User: What surface does the binder cover on this target, a beta/gamma crystallin 'Greek key' domain-containing protein from Actinopteri?

Target: MELFEGADFADQCVEVCEDVPFLQGRGLTKNCINSLKVYGDGAWVLYEEPNFRGRMYIVERGDYSSHVEWQAQNPNIQSIRRVVNYF

Starting binder, a 75-residue minibinder: PSPEVRRLMRELKRARREVEEAGGKDRALTMRMFRTFVKISRKAGPKVRKEIRKMRNKEIQKYPQAWREVLDELQ

Modelled complex:
């Protein structure tokens, strides 16, 4: 999965292949994710707080050009977790 | 949509009603609703998956504990 700080796949990005308890430690300069691309058949849970806490959203294979596409009110995402058996 | 997806969508409608009638207090019913969402996502094409994603994310915000338990089952 690729995570972008800007909308429409712009600005700093990071690629993740596993659970990340603290996204901002992976080279992001801000605590926000405004777009993302999910590859493969897995699903991912996005969390507003580190360590898989806070409000959560699920994303699946496809492109999400803004945080509105995963029904979030704000772009604050600080941890993610893969759902391996989702598909 | 396929006959299986149509059946699962009817099951989802019924499951959502049962959760609402229980006032969200029956964890087993709420978890069954979320398992039904997952089954639909596994079988449906992109258009139906996008449609149910919005509904599922609304229910997750209402019942985050039941959803977390379903996620634990999927790990």
């Amino acid at each position: 999965m690729e995570l972008f700080e800007g909308a429409d796949f712009a600005d700093q990005c990071v690629e993740v292949c596993e659970d990340v308890p603290f996204l901002q430690g992976r080279g992001l300069t801000k605590n926000c994710i405004n777009s993302l691309k999910v590859y493969g058949d897995g699903a991912w849970v996005l969390y507003e707080e580190p360590n898989f806490r806070g409000r959560m959203y699920i994303v699946e294979r496809g492109d999400y050009s803004s945080h509105v596409e995963w029904q979030a009110q704000n772009p604050n995402i600080q941890s993610i977790r893969r759902v391996v058996n989702y598909f | 949509p396929s006959p299986e997806v149509r059946r699962l969508m009817r099951e989802l409608k019924r499951a959502r009603r049962e959760v609402e009638e229980a006032g969200g207090k029956d964890r087993a019913l709420t978890m069954r609703m979320f398992r039904t969402f997952v089954k639909i996502s596994r079988k449906a094409g992109p258009k139906v998956r996008k449609e149910i994603r919005k509904m599922r994310n609304k229910e997750i915000q209402k019942y985050p504990q039941a959803w977390r338990e379903v996620l634990d089952e999927l790990q």

Expert: It covers a patch of strands and the C-terminal tail. The target offers hydrophobic Val45, Met56 and Ile58 on the strands, Val83, Tyr86 and Phe87 in the tail, and charged Glu60 and Arg81 nearby. The binder meets them with its second, third and fourth helices. All structures and binding outcomes here are computed, not measured.

User: Taking the starting binder as the incumbent, the best design so far, would its mutation Ile60Val tighten or loosen the grip?

Expert: Neither, according to the prediction, so Ile60 stays. Valine is one carbon shorter but still reaches target Met56. Hydrogen bonds from binder Ser41 and Gln75 disappear without evident cost.

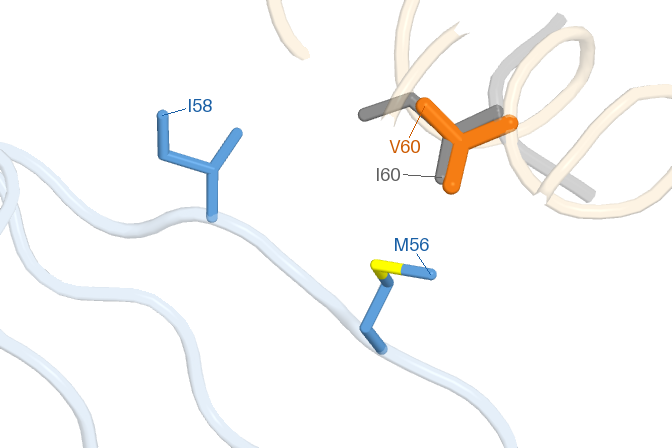
Ile60Val near target Met56 and Ile58, with the old side chain gray, the new one orange and target residues blue. These views use one predicted model apiece and draw its polar contacts as dashes; the text counts only contacts that most of the models share.

User: Is Met9Leu with Ser41Ala and Asp72Glu an improvement or a regression?

Expert: A large predicted improvement, making this the incumbent. In helix 2, Ala41 gives up serine's hydrogen bond to target Tyr86 but still rests against it. In helix 4, Glu72 keeps the salt bridge to target Arg81, while position 9 stays off the interface. Alanine and glutamate favor helices more than the residues they replace, which may help, but no single mutation can take the credit.

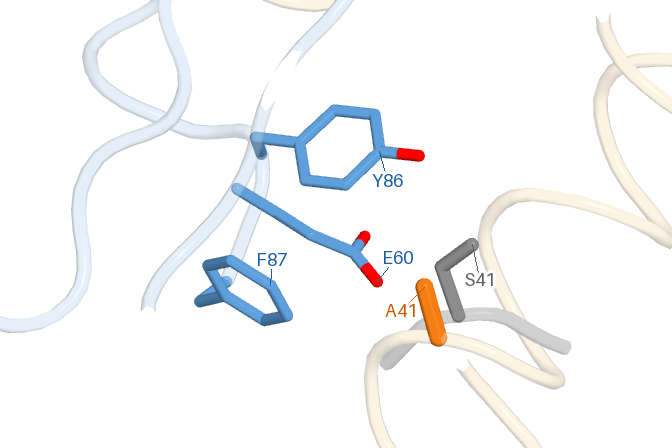
Ser41Ala beside target Glu60, Tyr86 and Phe87.

User: Does Glu59Ala disrupt association with the target?

Expert: Yes, severely in the prediction, so Glu59 stays. Neither side chain at this helix 3 position makes lasting contact with the target, so the contacts don't explain the loss.

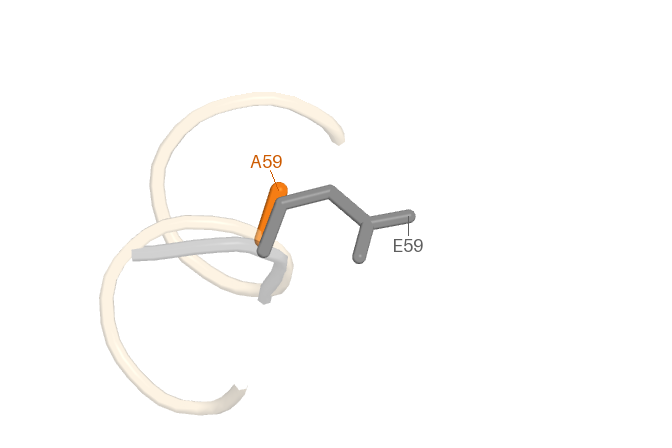
Glu59Ala, with no target residue close enough to draw.

User: Are Val38Leu, Arg68Gly and Leu74Ile worth making together?

Expert: Probably not; binding is predicted to fall steeply. Leu38 still meets target Tyr86, but Gly68 loses arginine's contact with target Met56. Ile74 loses target Val83 and the backbone-to-backbone hydrogen bond with Asn85, and binder Leu71 leaves target Val45. Glycine and a beta-branched isoleucine may both unsettle helix 4.

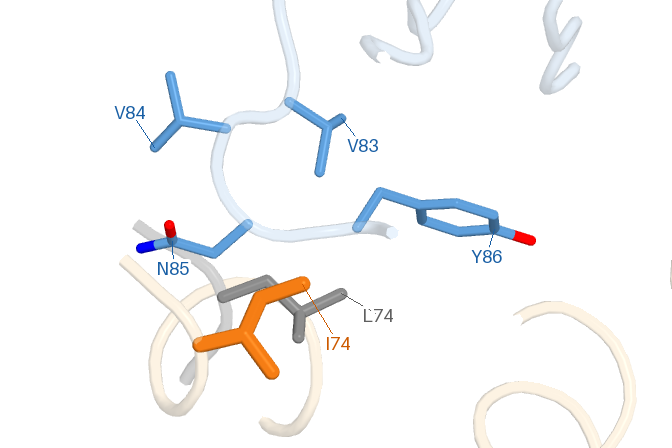
Leu74Ile beside target Val83, Val84, Asn85 and Tyr86.

User: Does the design with Lys54Asp, Ile60Ala and Glu72Leu lose or gain affinity?

Expert: It loses a great deal of predicted affinity, and no reliable bound arrangement emerges. In the incumbent, Lys54 lies against target Gln71, Ile60 grazes target Met56 and Ile58, and Glu72 pairs with target Arg81. Leucine cannot form that salt bridge, one plausible cause among several.

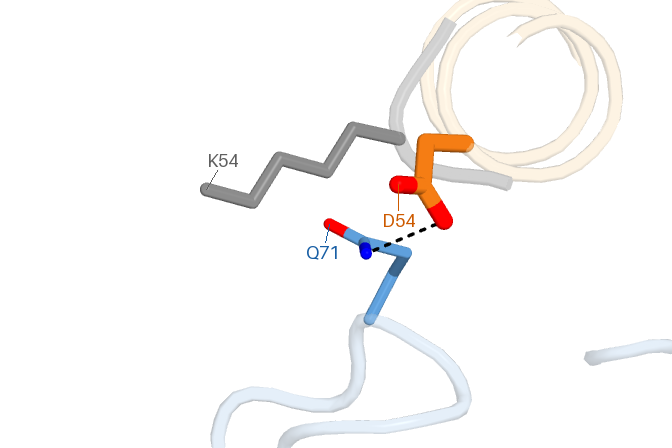
Lys54Asp near target Gln71.

User: Does combining Val38Lys, Arg68Val and Leu71Tyr weaken binding?

Expert: Yes, greatly by prediction, leaving the binder's placement uncertain. Lys38 puts a charge where valine meets target Tyr86, and Val68 shortens the side chain covering target Met56. Tyrosine may be too bulky where Leu71 fits against target Val45 and Val83.

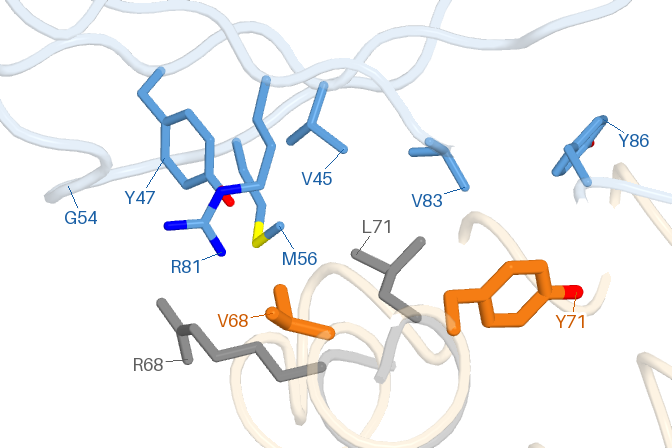
Leu71Tyr and Arg68Val near target Val45, Met56, Val83 and surrounding residues.

User: Would Arg17Lys tighten or loosen the grip?

Expert: Neither, likely, and the incumbent stands. This helix 1 mutation keeps the positive charge, and neither residue engages the target in the model.

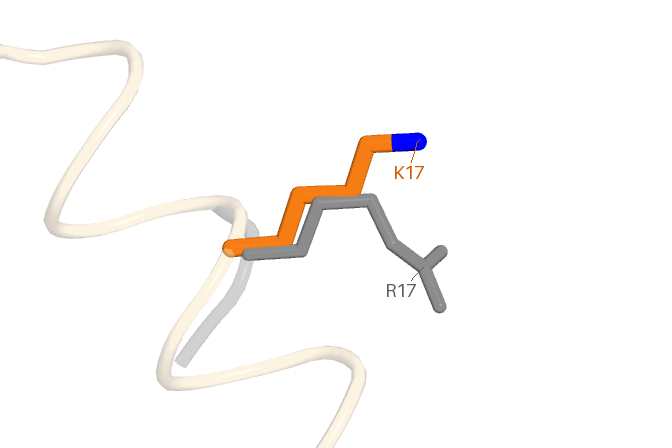
Arg17Lys, with no target residue near enough to show.

User: Is Asn57Thr with Arg68Ala and Leu74Phe an improvement or a regression?

Expert: A large predicted regression, without a dependable model of the complex. The incumbent's Asn57 touches target Tyr57 and Gln71, its Arg68 covers target Met56, and its Leu74 holds the target's tail. Alanine probably cannot reach as arginine does, and phenylalanine may crowd the tail, but the effects cannot be separated.

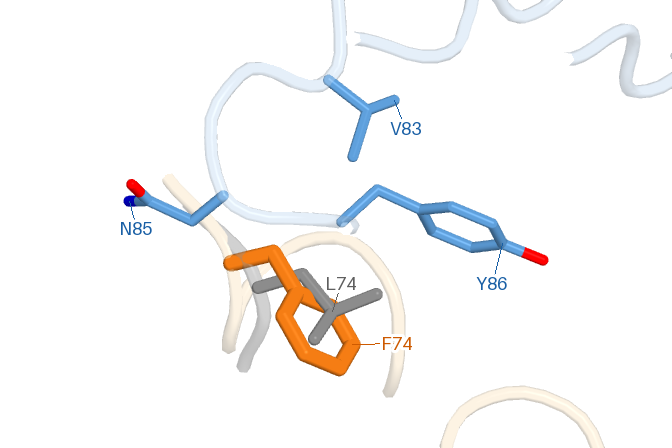
Leu74Phe beside target Val83, Asn85 and Tyr86.

User: Do Val38Leu, Arg42Asn and Lys54Phe disrupt association?

Expert: Yes, the predicted disruption is large. Arg42 hydrogen-bonds to the backbone of target Asn85 and Tyr86 and lies along the tail's aromatic rings; the shorter Asn42 bonds only to the backbone of Phe87. Leu38 shifts from target Tyr86 to Phe87, and Phe54 loses target Gln71. Binder Ala41 also leaves Tyr86, suggesting that the tail slips along helix 2.

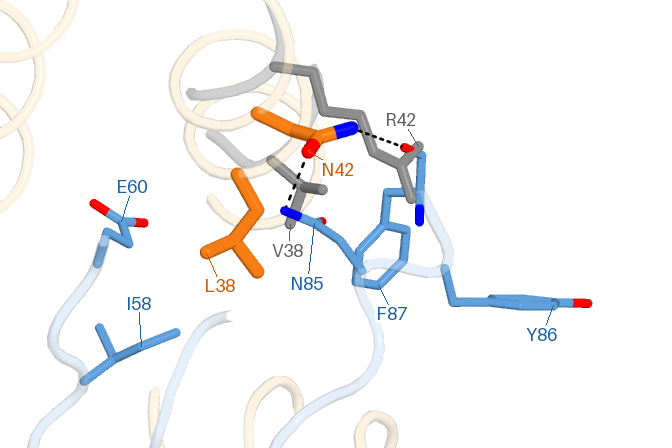
Arg42Asn and Val38Leu near target Asn85, Tyr86, Phe87 and their neighbors.

User: What about Arg56Trp with Gln65Asp? Worth it?

Expert: Probably, yes. A gain in binding is predicted, and this becomes the incumbent. In helix 3, Arg56 touches target Ile58, forms a salt bridge with Glu60 and hydrogen-bonds to Tyr86. Trp56 trades the polar interactions for packing against Ile58 and Tyr86, while binder Arg53 picks up a salt bridge to Glu60. A hydrophobic residue may suit this spot when a neighbor handles the charge. Asp65 stays clear of the target, like the glutamine, but could still contribute.

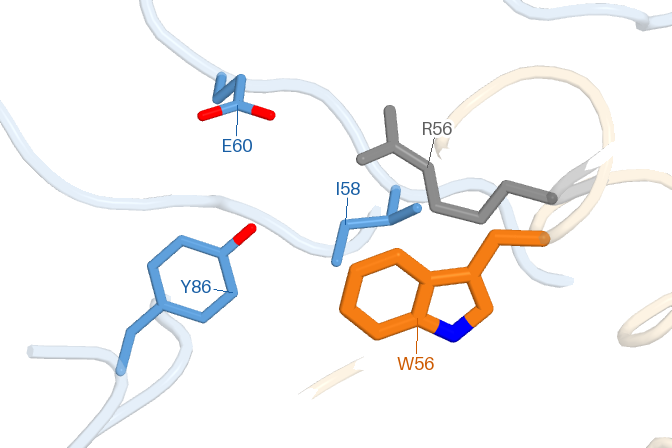
Arg56Trp among target Ile58, Glu60 and Tyr86.

User: Does Trp56Leu lose or gain affinity relative to that incumbent?

Expert: It gains predicted affinity and takes over. Leucine only brushes target Ile58 and Tyr86, yet binder Val38 regains target Tyr86, binder Arg42 regains target Phe87, and binder Lys58 reaches target Gln71. The smaller hydrophobic side chain may leave room for its neighbors to settle.

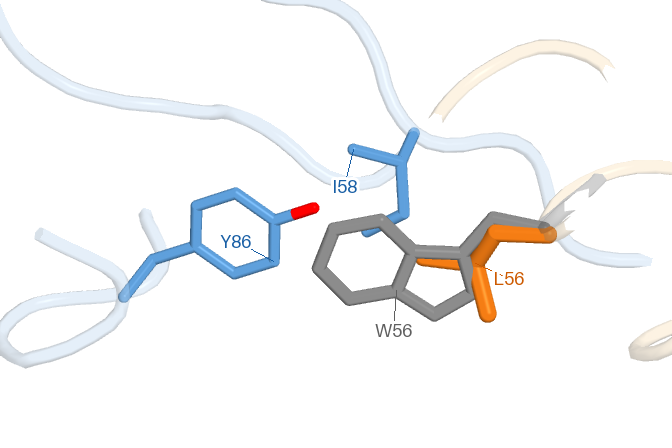
Trp56Leu beside target Ile58 and Tyr86.

User: Do Arg49Tyr, Arg53Gln and Leu71Asn weaken binding?

Expert: Yes, sharply in the prediction, with no trustworthy placement on the target. Both arginines form salt bridges to target Glu60 in the incumbent, and neither replacement is charged. Asn71 also puts a polar group where leucine meets target Val45 and Val83. Either change in chemistry could be costly.

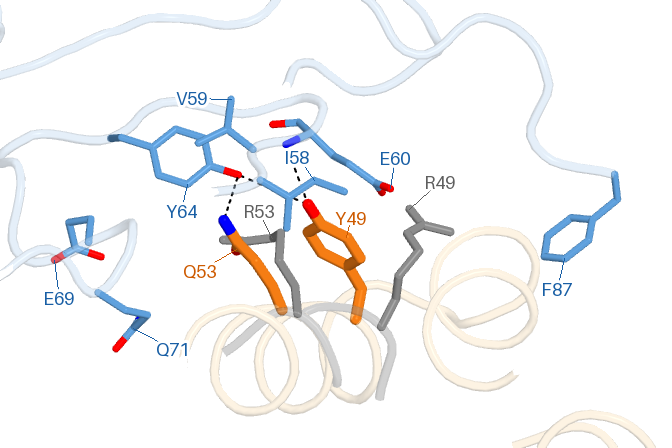
Arg53Gln and Arg49Tyr near target Glu60, Tyr64, Phe87 and surrounding residues.

User: Would Arg53His, Lys54Arg and Gln75Ser tighten or loosen the grip?

Expert: Neither, likely; the prediction is on par and the incumbent stays. His53 replaces the salt bridge to target Glu60 with hydrogen bonds to Glu60 and Tyr86, and Arg54 keeps the contact with target Gln71. At the binder's end, Ser75 loses target Arg81 and Arg82 and just skims Asn85. Binder Glu72 loses its salt bridge too, so neither of those bridges seems indispensable.

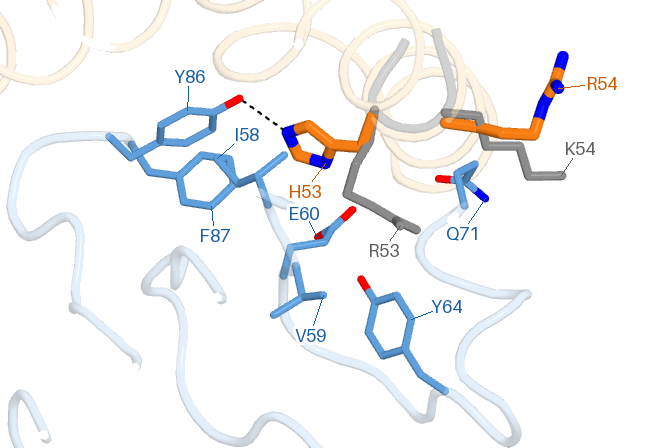
Arg53His and Lys54Arg near target Glu60, Gln71, Tyr86 and their neighbors.

User: Is Arg49Asn with Trp67Asn an improvement or a regression?

Expert: A large predicted regression, and the bound arrangement is unresolved. Arg49 pairs with target Glu60 and leans on Phe87, while Trp67 covers target Met56 and Ile58. Short, neutral asparagine probably supplies neither the reach of the first nor the hydrophobic surface of the second.

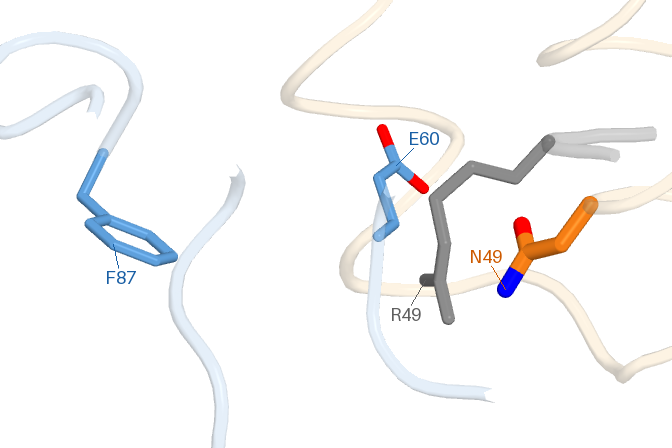
Arg49Asn near target Glu60 and Phe87.

User: Do Lys13Glu, Ala41His and Trp67Phe disrupt association?

Expert: Yes, association is predicted to suffer badly. Position 13 remains off the interface. His41 turns from target Tyr86 to Glu60 and Phe87, hydrogen-bonding to Glu60, while binder Arg42 loses Tyr86. Phe67 loses tryptophan's contacts with target Met56 and Ile58. Histidine may be too large at its site and phenylalanine too small.

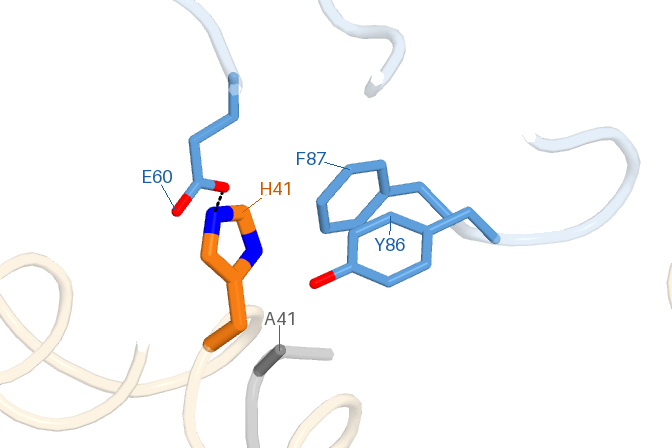
Ala41His beside target Glu60, Tyr86 and Phe87.

User: Is Leu71Phe with Leu74Glu worth it?

Expert: Probably not; binding is predicted to fall. Phe71 keeps target Val45 but trades Val83 for Met56. Glu74 loses target Val83 and the hydrogen bonds to Asn85, which it now merely grazes. Binder Ala41 and Arg42 also stop resting against target Tyr86, suggesting a poorer fit along the tail.

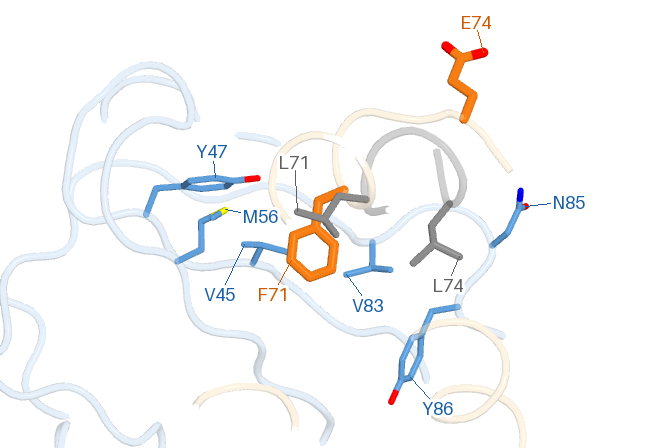
Leu71Phe and Leu74Glu near target Val45, Met56, Val83, Asn85 and nearby residues.

User: Does the design with Arg42Ile, Gln61Met and Leu74Ile lose or gain affinity?

Expert: It loses much of its predicted affinity. Ile42 cannot make arginine's hydrogen bonds to the target's tail and only brushes Phe87. Met61 keeps target Tyr57 but loses glutamine's bond to the backbone of target Met56. Ile74 touches the tail lightly, without bonding to Asn85. Losing backbone hydrogen bonds across the interface is a plausible explanation.

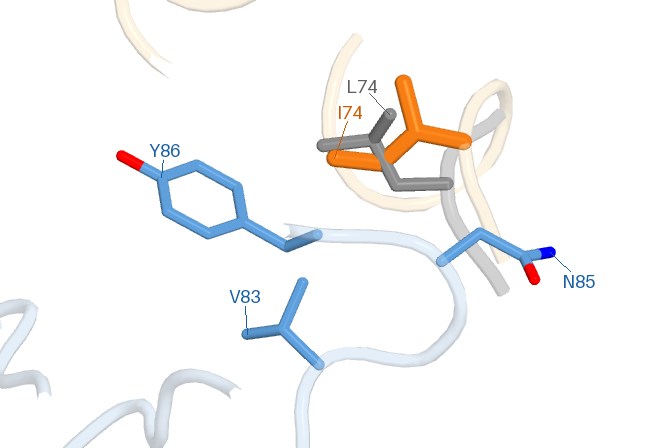
Leu74Ile near target Val83, Asn85 and Tyr86.

User: Which design is best overall, and what does this target want?

Expert: The best carries Met9Leu, Ser41Ala, Arg56Leu, Gln65Asp and Asp72Glu. It is predicted to bind far better than the start, with a confidently modelled interface.

Final binder: PSPEVRRLLRELKRARREVEEAGGKDRALTMRMFRTFVKIARKAGPKVRKEIRKMLNKEIQKYPDAWREVLEELQ

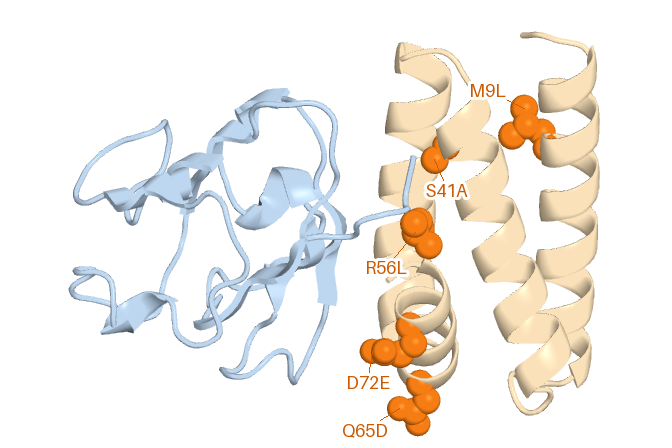
The final complex, with the target pale blue, the binder pale orange and side chains that differ from the start as orange spheres.

The predictions favor holding the target's tail from both sides: binder Val38 and a small Ala41 against Tyr86, a long Arg42 bonding to the tail's backbone, and Leu74 at Val83 and Asn85. On the strands they favor hydrophobic cover, with binder Trp67 over Met56 and Ile58, Arg68 along Met56, and Leu71 against Val45 and Val83. Binder Asn57 and Gln61 add hydrogen bonds to the target's backbone.

Near target Glu60, they favor binder Arg49 and a polar partner at position 53, either arginine or histidine. Binder position 56 does best with a medium-sized hydrophobic residue, leucine outperforming tryptophan.

They argue against shrinking binder positions 42, 49, 67 or 68, enlarging position 41, or replacing the leucines at 71 and 74, though that evidence comes from combined mutations. They also favor keeping binder Glu59, whose replacement with alanine alone is costly despite its lack of target contacts.